Student: The target is a non-catalytic module family EXPN protein from Agaricomycetes: MRLLVQLFALATLFTMTAAQNHTGTLFTFDPGLGACGFTNTSDQSVASVSQTFFSAFPGATENPNDNPICTHTLTITFHNTSVTAQIVDVCPGCPDFNVGLSPSAFTKFAPISQGIVNNVTWVVN

The starting antibody Fv, numbered sequentially along each chain, is: VH: QVQLVQSGAEVKKPGESVKVSCKASGYGFLISFLHWVRQAPGQGLEWMGWIFPASGETQYNEKFKGRVTITADKSTSTAYMELSSLRSEDTAVYYCARFKYRGAYWGQGTTVTVSS VL: DIQMTQSPSSLSASVGDRVTITCKASQNIYSWLAWYQQKPGKAPKLLISSATTLQSGVPSRFSGSGSGTDFTLTISSLQPEDFATYFCQQLDSLPFTFGQGTKVEIK

Predicted starting complex, target first:
């Protein structure tokens, strides 16, 4: 019984490493001093997420600077293009699975004047 | 320096519409959400909705859905809020605002008076 | 919608007094709360973001505390320029909602 529990726990640990895909609208945003406590610029590959997603991230604390999500990147895929960016900020009032990219990262998908890309797929790494 | 400069005061009759403008400068207007909030005399603040100017996407407080329309003119960096079918209880100061995680910037406010 | 209940609705205090204003959310809003000061005829001025973060240029006598549903704005030593209405805003979810305000009058 104890040996079976240990084997089950190890198998569960391996299956829990699978990433969860999300679907939402990609917005471009103007970086600066963000929720993670870093100051970022438009030429850095950085991302923002909704406040709901940020606050619900496993291990989230009362201090946004200490949220474990701040040590993660995310990858956004649309058609055959993927971009990876460091999570640094939140988007107040955004729908749960909307995701933001700095201008330099966003332009891999669309011109700044377009401002959004609907139905992107993304995952936290 | 971020600035949000709004149009002047308006006096309206019930059933009319009002359109308030908000000219933005000092930040990336196209890529920042712009919000509208109102404050009736002696009352609290009430969020009306937002626009993302680059795309024209909007979200509205359900209380005002059907009567409020928020738009943006990309070439002039100006947002507009139009409220239709005005009632006396729509008498308020209307603000445009930019809410960031570590900042909030407000226009000077536009007084709209609805009187029969 | 998240209801923000603020207390007291008004208070009178002397210069140098410690002032405490509370704000209670109808559900967990984590730390997504802002405090504003508003003087007559003026737009709101942000004092505190994310429940505790003092904004640049705001005097250190202002502080914010709390998380979850219960939040407090404190003015450690009231000054004449602090007479105003103060209110909280939740930014956890749409629609954004505000407390009804606390009017601070100086004796």
């Amino acid at each position: 019984m104890r040996l079976l529990v240990q084997l089950f726990a190890l198998a569960t640990l391996f299956t829990m490493t699978a990433a969860q895909n999300h679907t939402g609208t990609l917005f471009t945003f103007d970086p600066g001093l963000g929720a993670c406590g870093f100051t970022n610029t438009s030429d850095q590959s950085v991302a923002s997420v909704s406040q709901t997603f940020f606050s619900a991230f496993p291990g989230a604390t009362e201090n946004p600077n200490d949220n474990p999500i701040c040590t993660h990147t995310l990858t956004i895929t649309f058609h055959n293009t993927s971009v990876t960016a460091q999570i640094v900020d939140v988007c107040p009032g955004c729908p749960d699975f909307n995701v933001g990219l700095s201008p330099s990262a966003f332009t891999k998908f669309a011109p700044i004047s377009q401002g959004i890309v609907n139905n992107v797929t993304w995952v936290v790494n | 320096q971020v600035q949000l400069v709004q149009s002047g005061a308006e006096v309206k009759k019930p059933g009319e519409s009002v359109k308030v403008s908000c000219k933005a400068s000092g930040y990336g207007f196209l890529i920042s959400f712009l919000h509208w909030v109102r404050q009736a005399p002696g009352q609290g603040l009430e969020w009306m909705g937002w626009i993302f100017p680059a795309s024209g996407e909007t979200q509205y407080n359900e209380k005002f859905k059907g009567r409020v329309t928020i738009t943006a003119d990309k070439s002039t960096s100006t947002a507009y809020m139009e409220l239709s079918s005005l009632r006396s209880e729509d008498t308020a100061v209307y603000y445009c605002a930019r809410f960031k995680y570590r900042g909030a910037y407000w226009g000077q406010g536009t007084t709209v008076t609805v009187s029969s | 919608d998240i209801q923000m209940t603020q207390s007291p609705s008004s208070l009178s205090a002397s210069v140098g007094d410690r002032v405490t204003i509370t704000c209670k959310a109808s559900q967990n809003i984590y730390s997504w709360l802002a405090w504003y000061q508003q003087k007559p005829g003026k737009a709101p001025k942000l004092l505190i973001s994310s429940a505790t973060t003092l904004q640049s240029g705001v005097p250190s006598r202002f502080s914010g505390s709390g998380s979850g549903t219960d939040f407090t704005l404190t003015i450690s030593s009231l000054q004449p320029e602090d007479f105003a209405t103060y209110f909280c805003q939740q930014l956890d979810s749409l629609p954004f909602t505000f407390g009804q305000g606390t009017k601070v009058e100086i004796k």

All structures here are predicted, and the binding outcomes are computed from them, not measured.

In what direction, if any, would VH Q59V move predicted binding?

Tutor: No direction; it stays about level. Neither glutamine nor valine holds a steady target contact at this CDR-H2 position. We keep the starting design as the baseline.

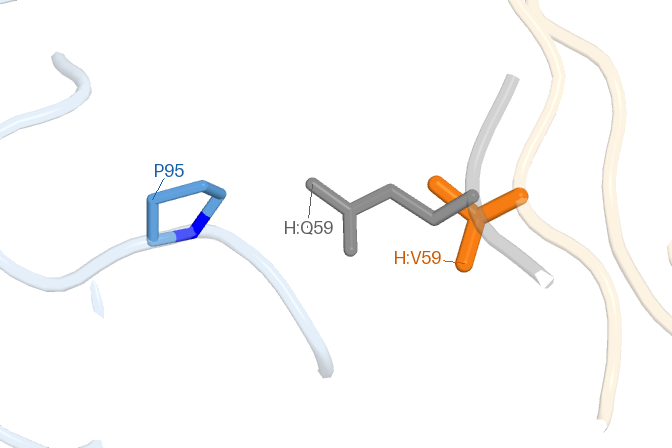
VH Q59V near target P95, with old side chains gray, new ones orange and target residues blue. Throughout, dashed lines are the polar contacts of just the one model drawn; some don't hold up in repeat predictions, and the text doesn't count them.

Student: How does VH Y101L alter the modelled interaction?

Tutor: It enhances it. This CDR-H3 tyrosine lies against target G34, A35, P64 and V90. Leucine keeps only A35 and V90, while VH R102 gains a hydrogen bond to the target's A35 backbone. A smaller side chain may let the loop settle better. This becomes the baseline.

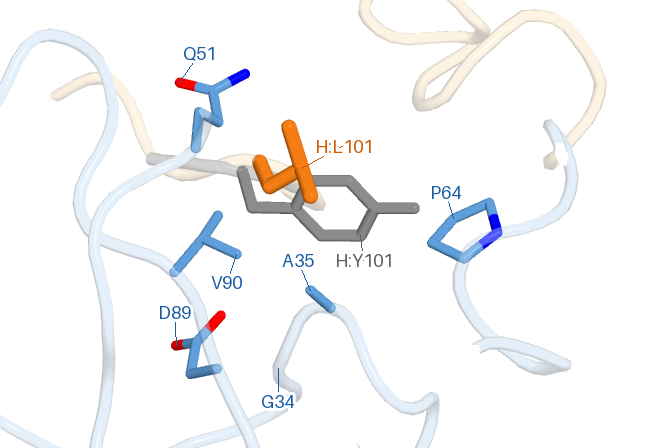
VH Y101L with target G34, A35, P64 and V90.

Student: What's the predicted effect of VH F52Y?

Tutor: Positive. The CDR-H2 ring still rests on target G115 and I116, and trades packing against F27 and T28 for hydrogen bonds to the T28 and G115 backbones. The added hydroxyl probably satisfies exposed backbone groups. Y52 joins the baseline.

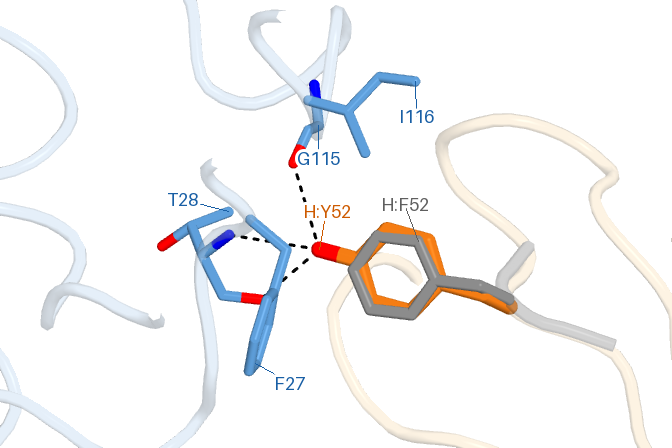
VH F52Y with target F27, T28, G115 and I116.

Student: Before I order VH G28N + VH K100R, is it expected to hurt binding?

Tutor: No, it's predicted to help. In CDR-H1, N28 keeps glycine's backbone hydrogen bond to target D30 and adds packing against it. In CDR-H3, arginine bonds to that aspartate's backbone just as lysine does. Both edits carry forward, though this design can't divide the credit.

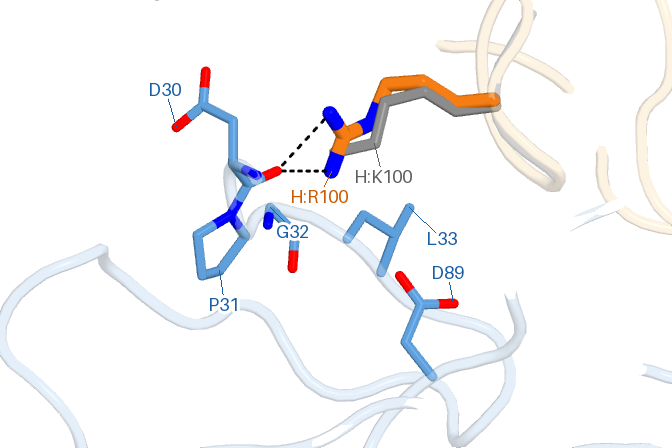
VH K100R with target D30, P31 and G32.

Student: Which way would VH L101Y move predicted binding now?

Tutor: Downward. Tyrosine reaches target A35 and P64 and keeps V90, but gives up leucine's present contact with P92. VL W32 also touches the target's A35 and P64, so the two large rings may crowd each other. L101 stays.

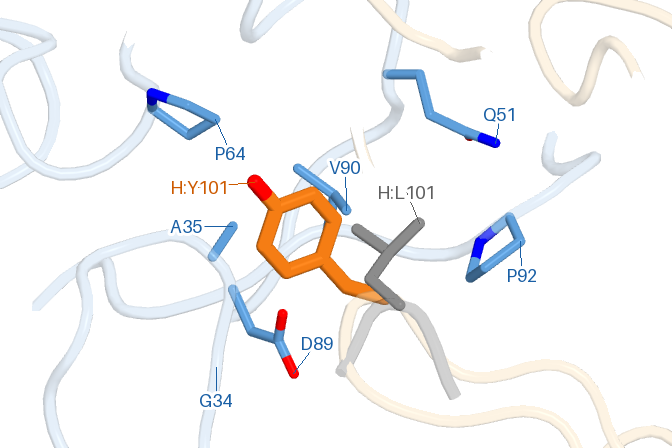
VH L101Y with target A35, P64, V90 and P92.

Student: What does VH Y52F do to the modelled interaction?

Tutor: It diminishes it. Phenylalanine still covers target G115 and I116, but both backbone hydrogen bonds disappear, as does VH N28's packing on target D30. That supports a role for the hydroxyl, and the baseline keeps tyrosine.

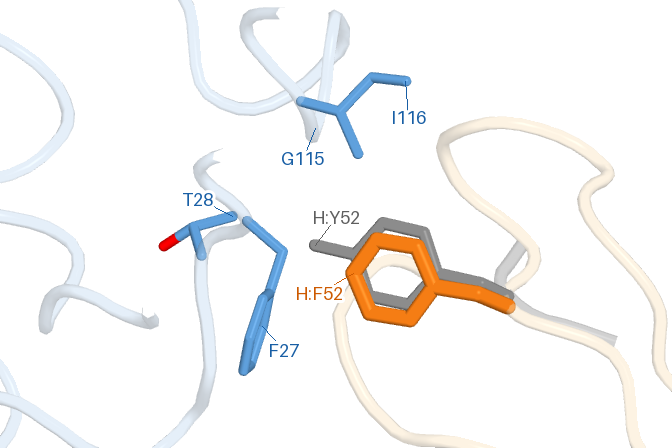
VH Y52F with target T28, G115 and I116.

Student: What's the predicted effect of VH S55G + VL S31D?

Tutor: Negative. Glycine in CDR-H2 loses serine's contact with target I116 and only grazes Q114. Aspartate in CDR-L1 touches target P64 but loses a hydrogen bond to the E62 backbone, and brings negative charge near that glutamate. Either edit could be responsible, and neither is kept.

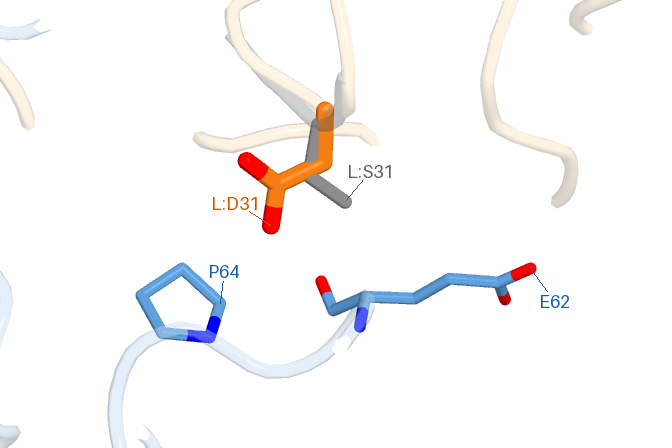
VL S31D with target E62 and P64.

Student: Would VH S55A + VH L101Y + VH R102Y hurt binding in the predictions?

Tutor: No, it's essentially neutral. Alanine preserves the contact with target I116, and Y101 shifts the packing from target V90 and P92 to G34, A35 and P64. Y102 still meets target L33 but lacks arginine's hydrogen bonds to G34, A35 and N65. The contacts don't explain why this evens out. The baseline stands.

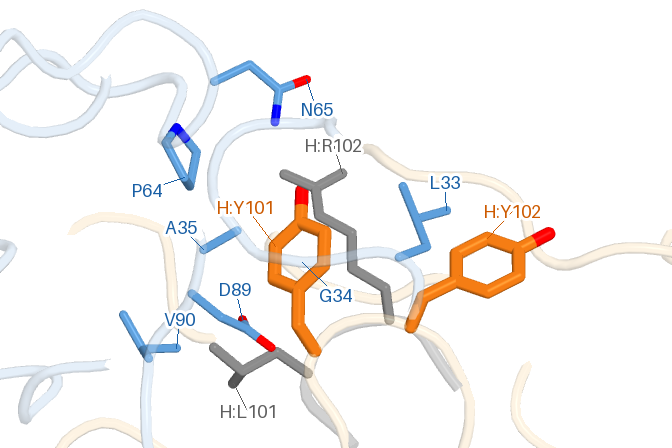
VH L101Y + VH R102Y with target L33, G34, A35, P64 and N65.

Student: In what direction would VH L101Y + VL W32L + VL D92L move predicted binding?

Tutor: Upward. In CDR-L1, tryptophan touches target A35, Q51, F54 and P64 and hydrogen-bonds to S55, whereas leucine touches just Q51 and P92. VH Y101 covers target A35, P64 and V90. In CDR-L3, L92 packs against target Q51, which aspartate only brushes.

Since L101Y alone is unfavorable, the light-chain edits seem to matter, perhaps by making room for the tyrosine and improving the fit around target Q51. All three enter the baseline.

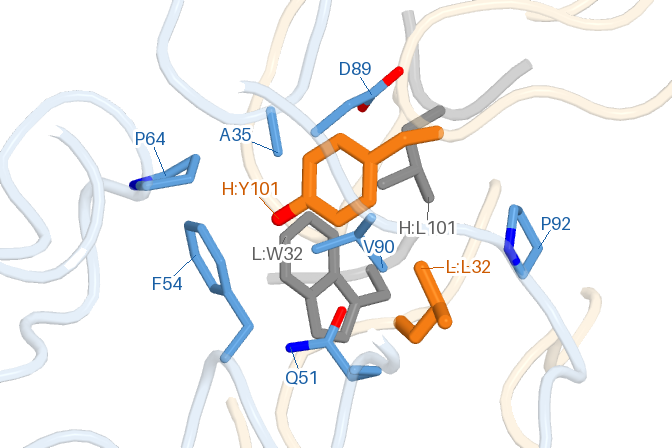
VH L101Y + VL W32L with target A35, Q51, F54, P64, V90 and P92.

Student: How does VH R100K alter the modelled interaction?

Tutor: It leaves it about the same. Lysine lacks the hydrogen bond to the target's D30 backbone and only skims that loop, so the bond seems dispensable. This hints that VH N28 drives the earlier paired gain, although the background has changed. R100 stays.

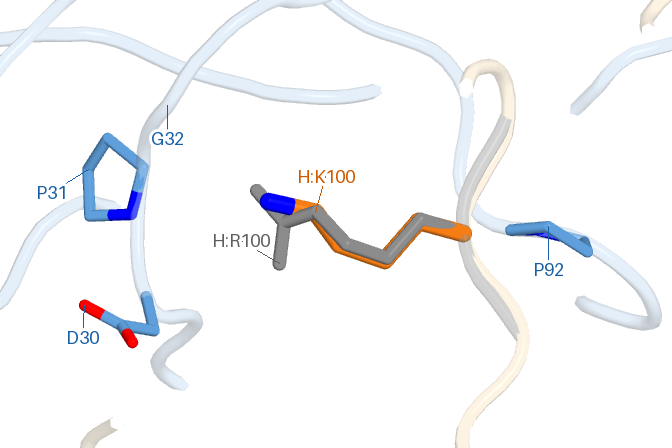
VH R100K with target D30, P31, G32 and P92.

Student: And the predicted effect of VH E57F?

Tutor: Neutral. Both side chains make only glancing contact with target I116, so this CDR-H2 position is probably too peripheral to matter much. VH W50 picks up a contact with target G93, without evident benefit. The baseline is unchanged.

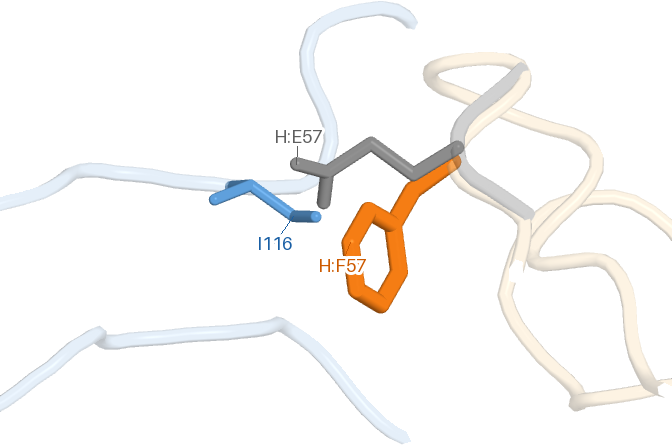
VH E57F with target I116.

Student: Before I order VL L32W + VL L92N, is binding expected to suffer?

Tutor: Yes, greatly. Tryptophan makes more contacts, including hydrogen bonds to target Q51 and S55, but leaves P92 and shares P64 and V90 with VH Y101. Asparagine loses leucine's packing on target Q51. Across the interface, VH N28 lets go of target D30 and VH I31 of target P103. Crowded rings may shift the whole binder, though N92 could also contribute. Both leucines stay.

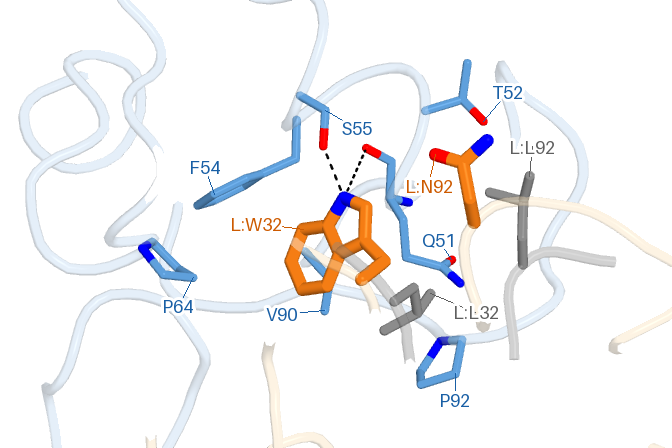
VL L32W + VL L92N with target Q51, F54, S55, P64, V90 and P92.

Student: Where would VH I31D + VH Y52F + VH S55R take predicted binding?

Tutor: Far downward. No reliable bound arrangement emerges, so the new contacts are unknown. In the baseline, I31 in CDR-H1 sits against target T28, F29, D30 and P103, where an aspartate might be repelled by D30. Y52F removes the hydroxyl, and R55 adds bulk near target I116. The blame can't be divided, and none is kept.

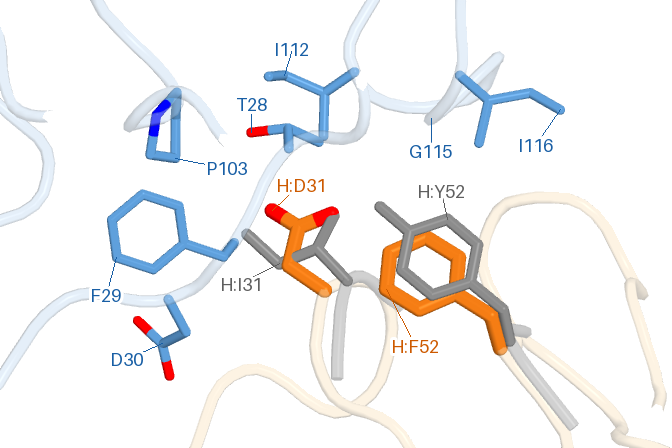
VH I31D + VH Y52F laid onto the baseline's pose, with target T28, F29, D30, P103, G115 and I116.

Student: What does VH A54H do to the modelled interaction?

Tutor: It weakens it. Alanine in CDR-H2 lightly touches the target from I112 to G115. Histidine presses against I112 and S113, but VH Y52 loses its bond to target G115, and VH S55 its contact with target I116. The ring probably pushes the loop away. A54 stays.

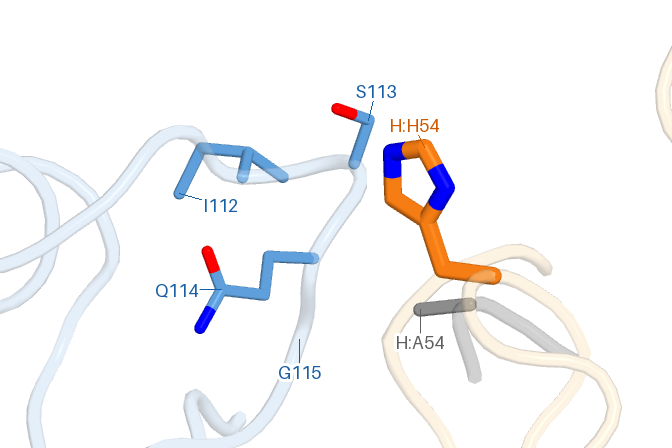
VH A54H with target I112, S113, Q114 and G115.

Student: What's the predicted effect of VH I31K, briefly?

Tutor: Strongly negative. Lysine keeps isoleucine's contacts, reaches target I112 and adds a backbone hydrogen bond with target D30, while VH Y52 loses its bond to target G115. Contacts alone hardly explain so large a drop. Burying a charge near the target's F29, P103 and I112 may be costly. I31 stays.

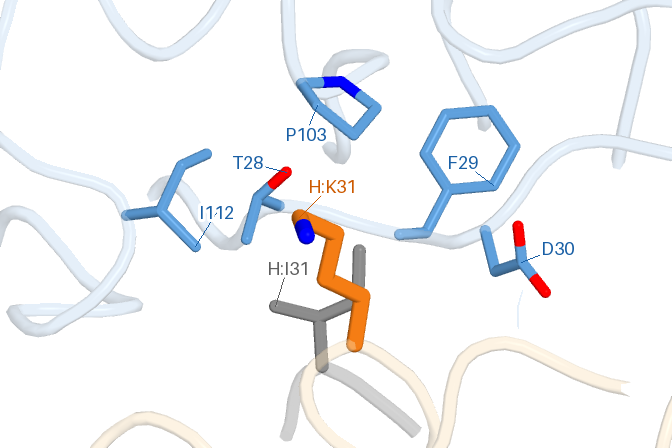
VH I31K with target T28, F29, D30, P103 and I112.

Student: Would VH Y27A + VH E57L + VL F96W hurt predicted binding?

Tutor: Yes, it suffers. A27 loses a faint contact with target D30, L57 still only grazes target I116, and W96 in CDR-L3 covers target P92 and G93 as phenylalanine does. VH N28 stops packing on target D30, so Y27 may support CDR-H1, but no edit is isolated. The baseline holds.

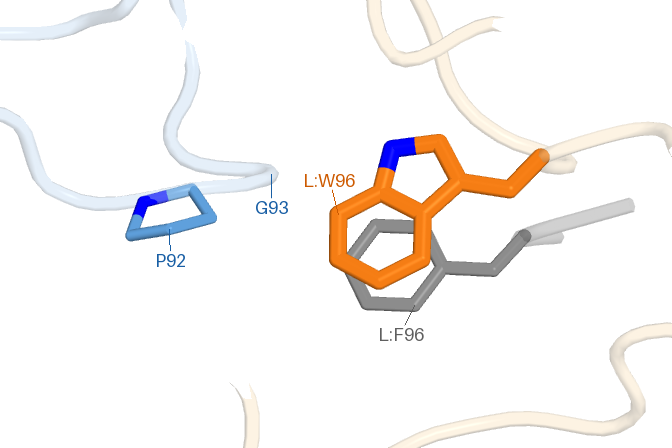
VL F96W with target P92 and G93.

Student: Which design is best overall?

Tutor: The one with VH G28N + VH F52Y + VH K100R + VL W32L + VL D92L, with VH 101 back at tyrosine. It has a confidently modelled interface and is predicted to bind far better than the start.

Its sequence is: VH: QVQLVQSGAEVKKPGESVKVSCKASGYNFLISFLHWVRQAPGQGLEWMGWIYPASGETQYNEKFKGRVTITADKSTSTAYMELSSLRSEDTAVYYCARFRYRGAYWGQGTTVTVSS VL: DIQMTQSPSSLSASVGDRVTITCKASQNIYSLLAWYQQKPGKAPKLLISSATTLQSGVPSRFSGSGSGTDFTLTISSLQPEDFATYFCQQLLSLPFTFGQGTKVEIK

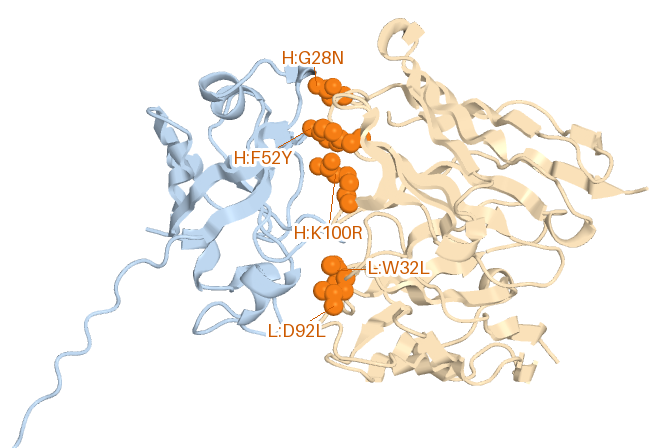
The final complex, with the target pale blue, the binder pale orange and side chains differing from the start as orange spheres.

Student: What does this target want from a binder?

Tutor: The predictions favor hydrophobic isoleucine at VH 31 against target T28, F29 and P103, and tyrosine at VH 52 to bond with the T28 and G115 backbones. Target D30 is held by VH N28, a salt bridge from VH R98, and VH R100, where lysine also serves. VH R102 bonds to the target's G34, A35 and N65, though it may be replaceable.

Around target Q51, V90 and P92, they favor VH Y101 together with leucines at VL 32 and 92, while VL F96 covers target P92 and G93. If VL 32 is tryptophan, leucine is preferred at VH 101.

Avoid charge at VH 31 and bulk at VH 54, and be wary of large rings at both VH 101 and VL 32. The edits at VH 57 and 59 offer no predicted gain, and extra contacts count for little when they come at the expense of those already in place.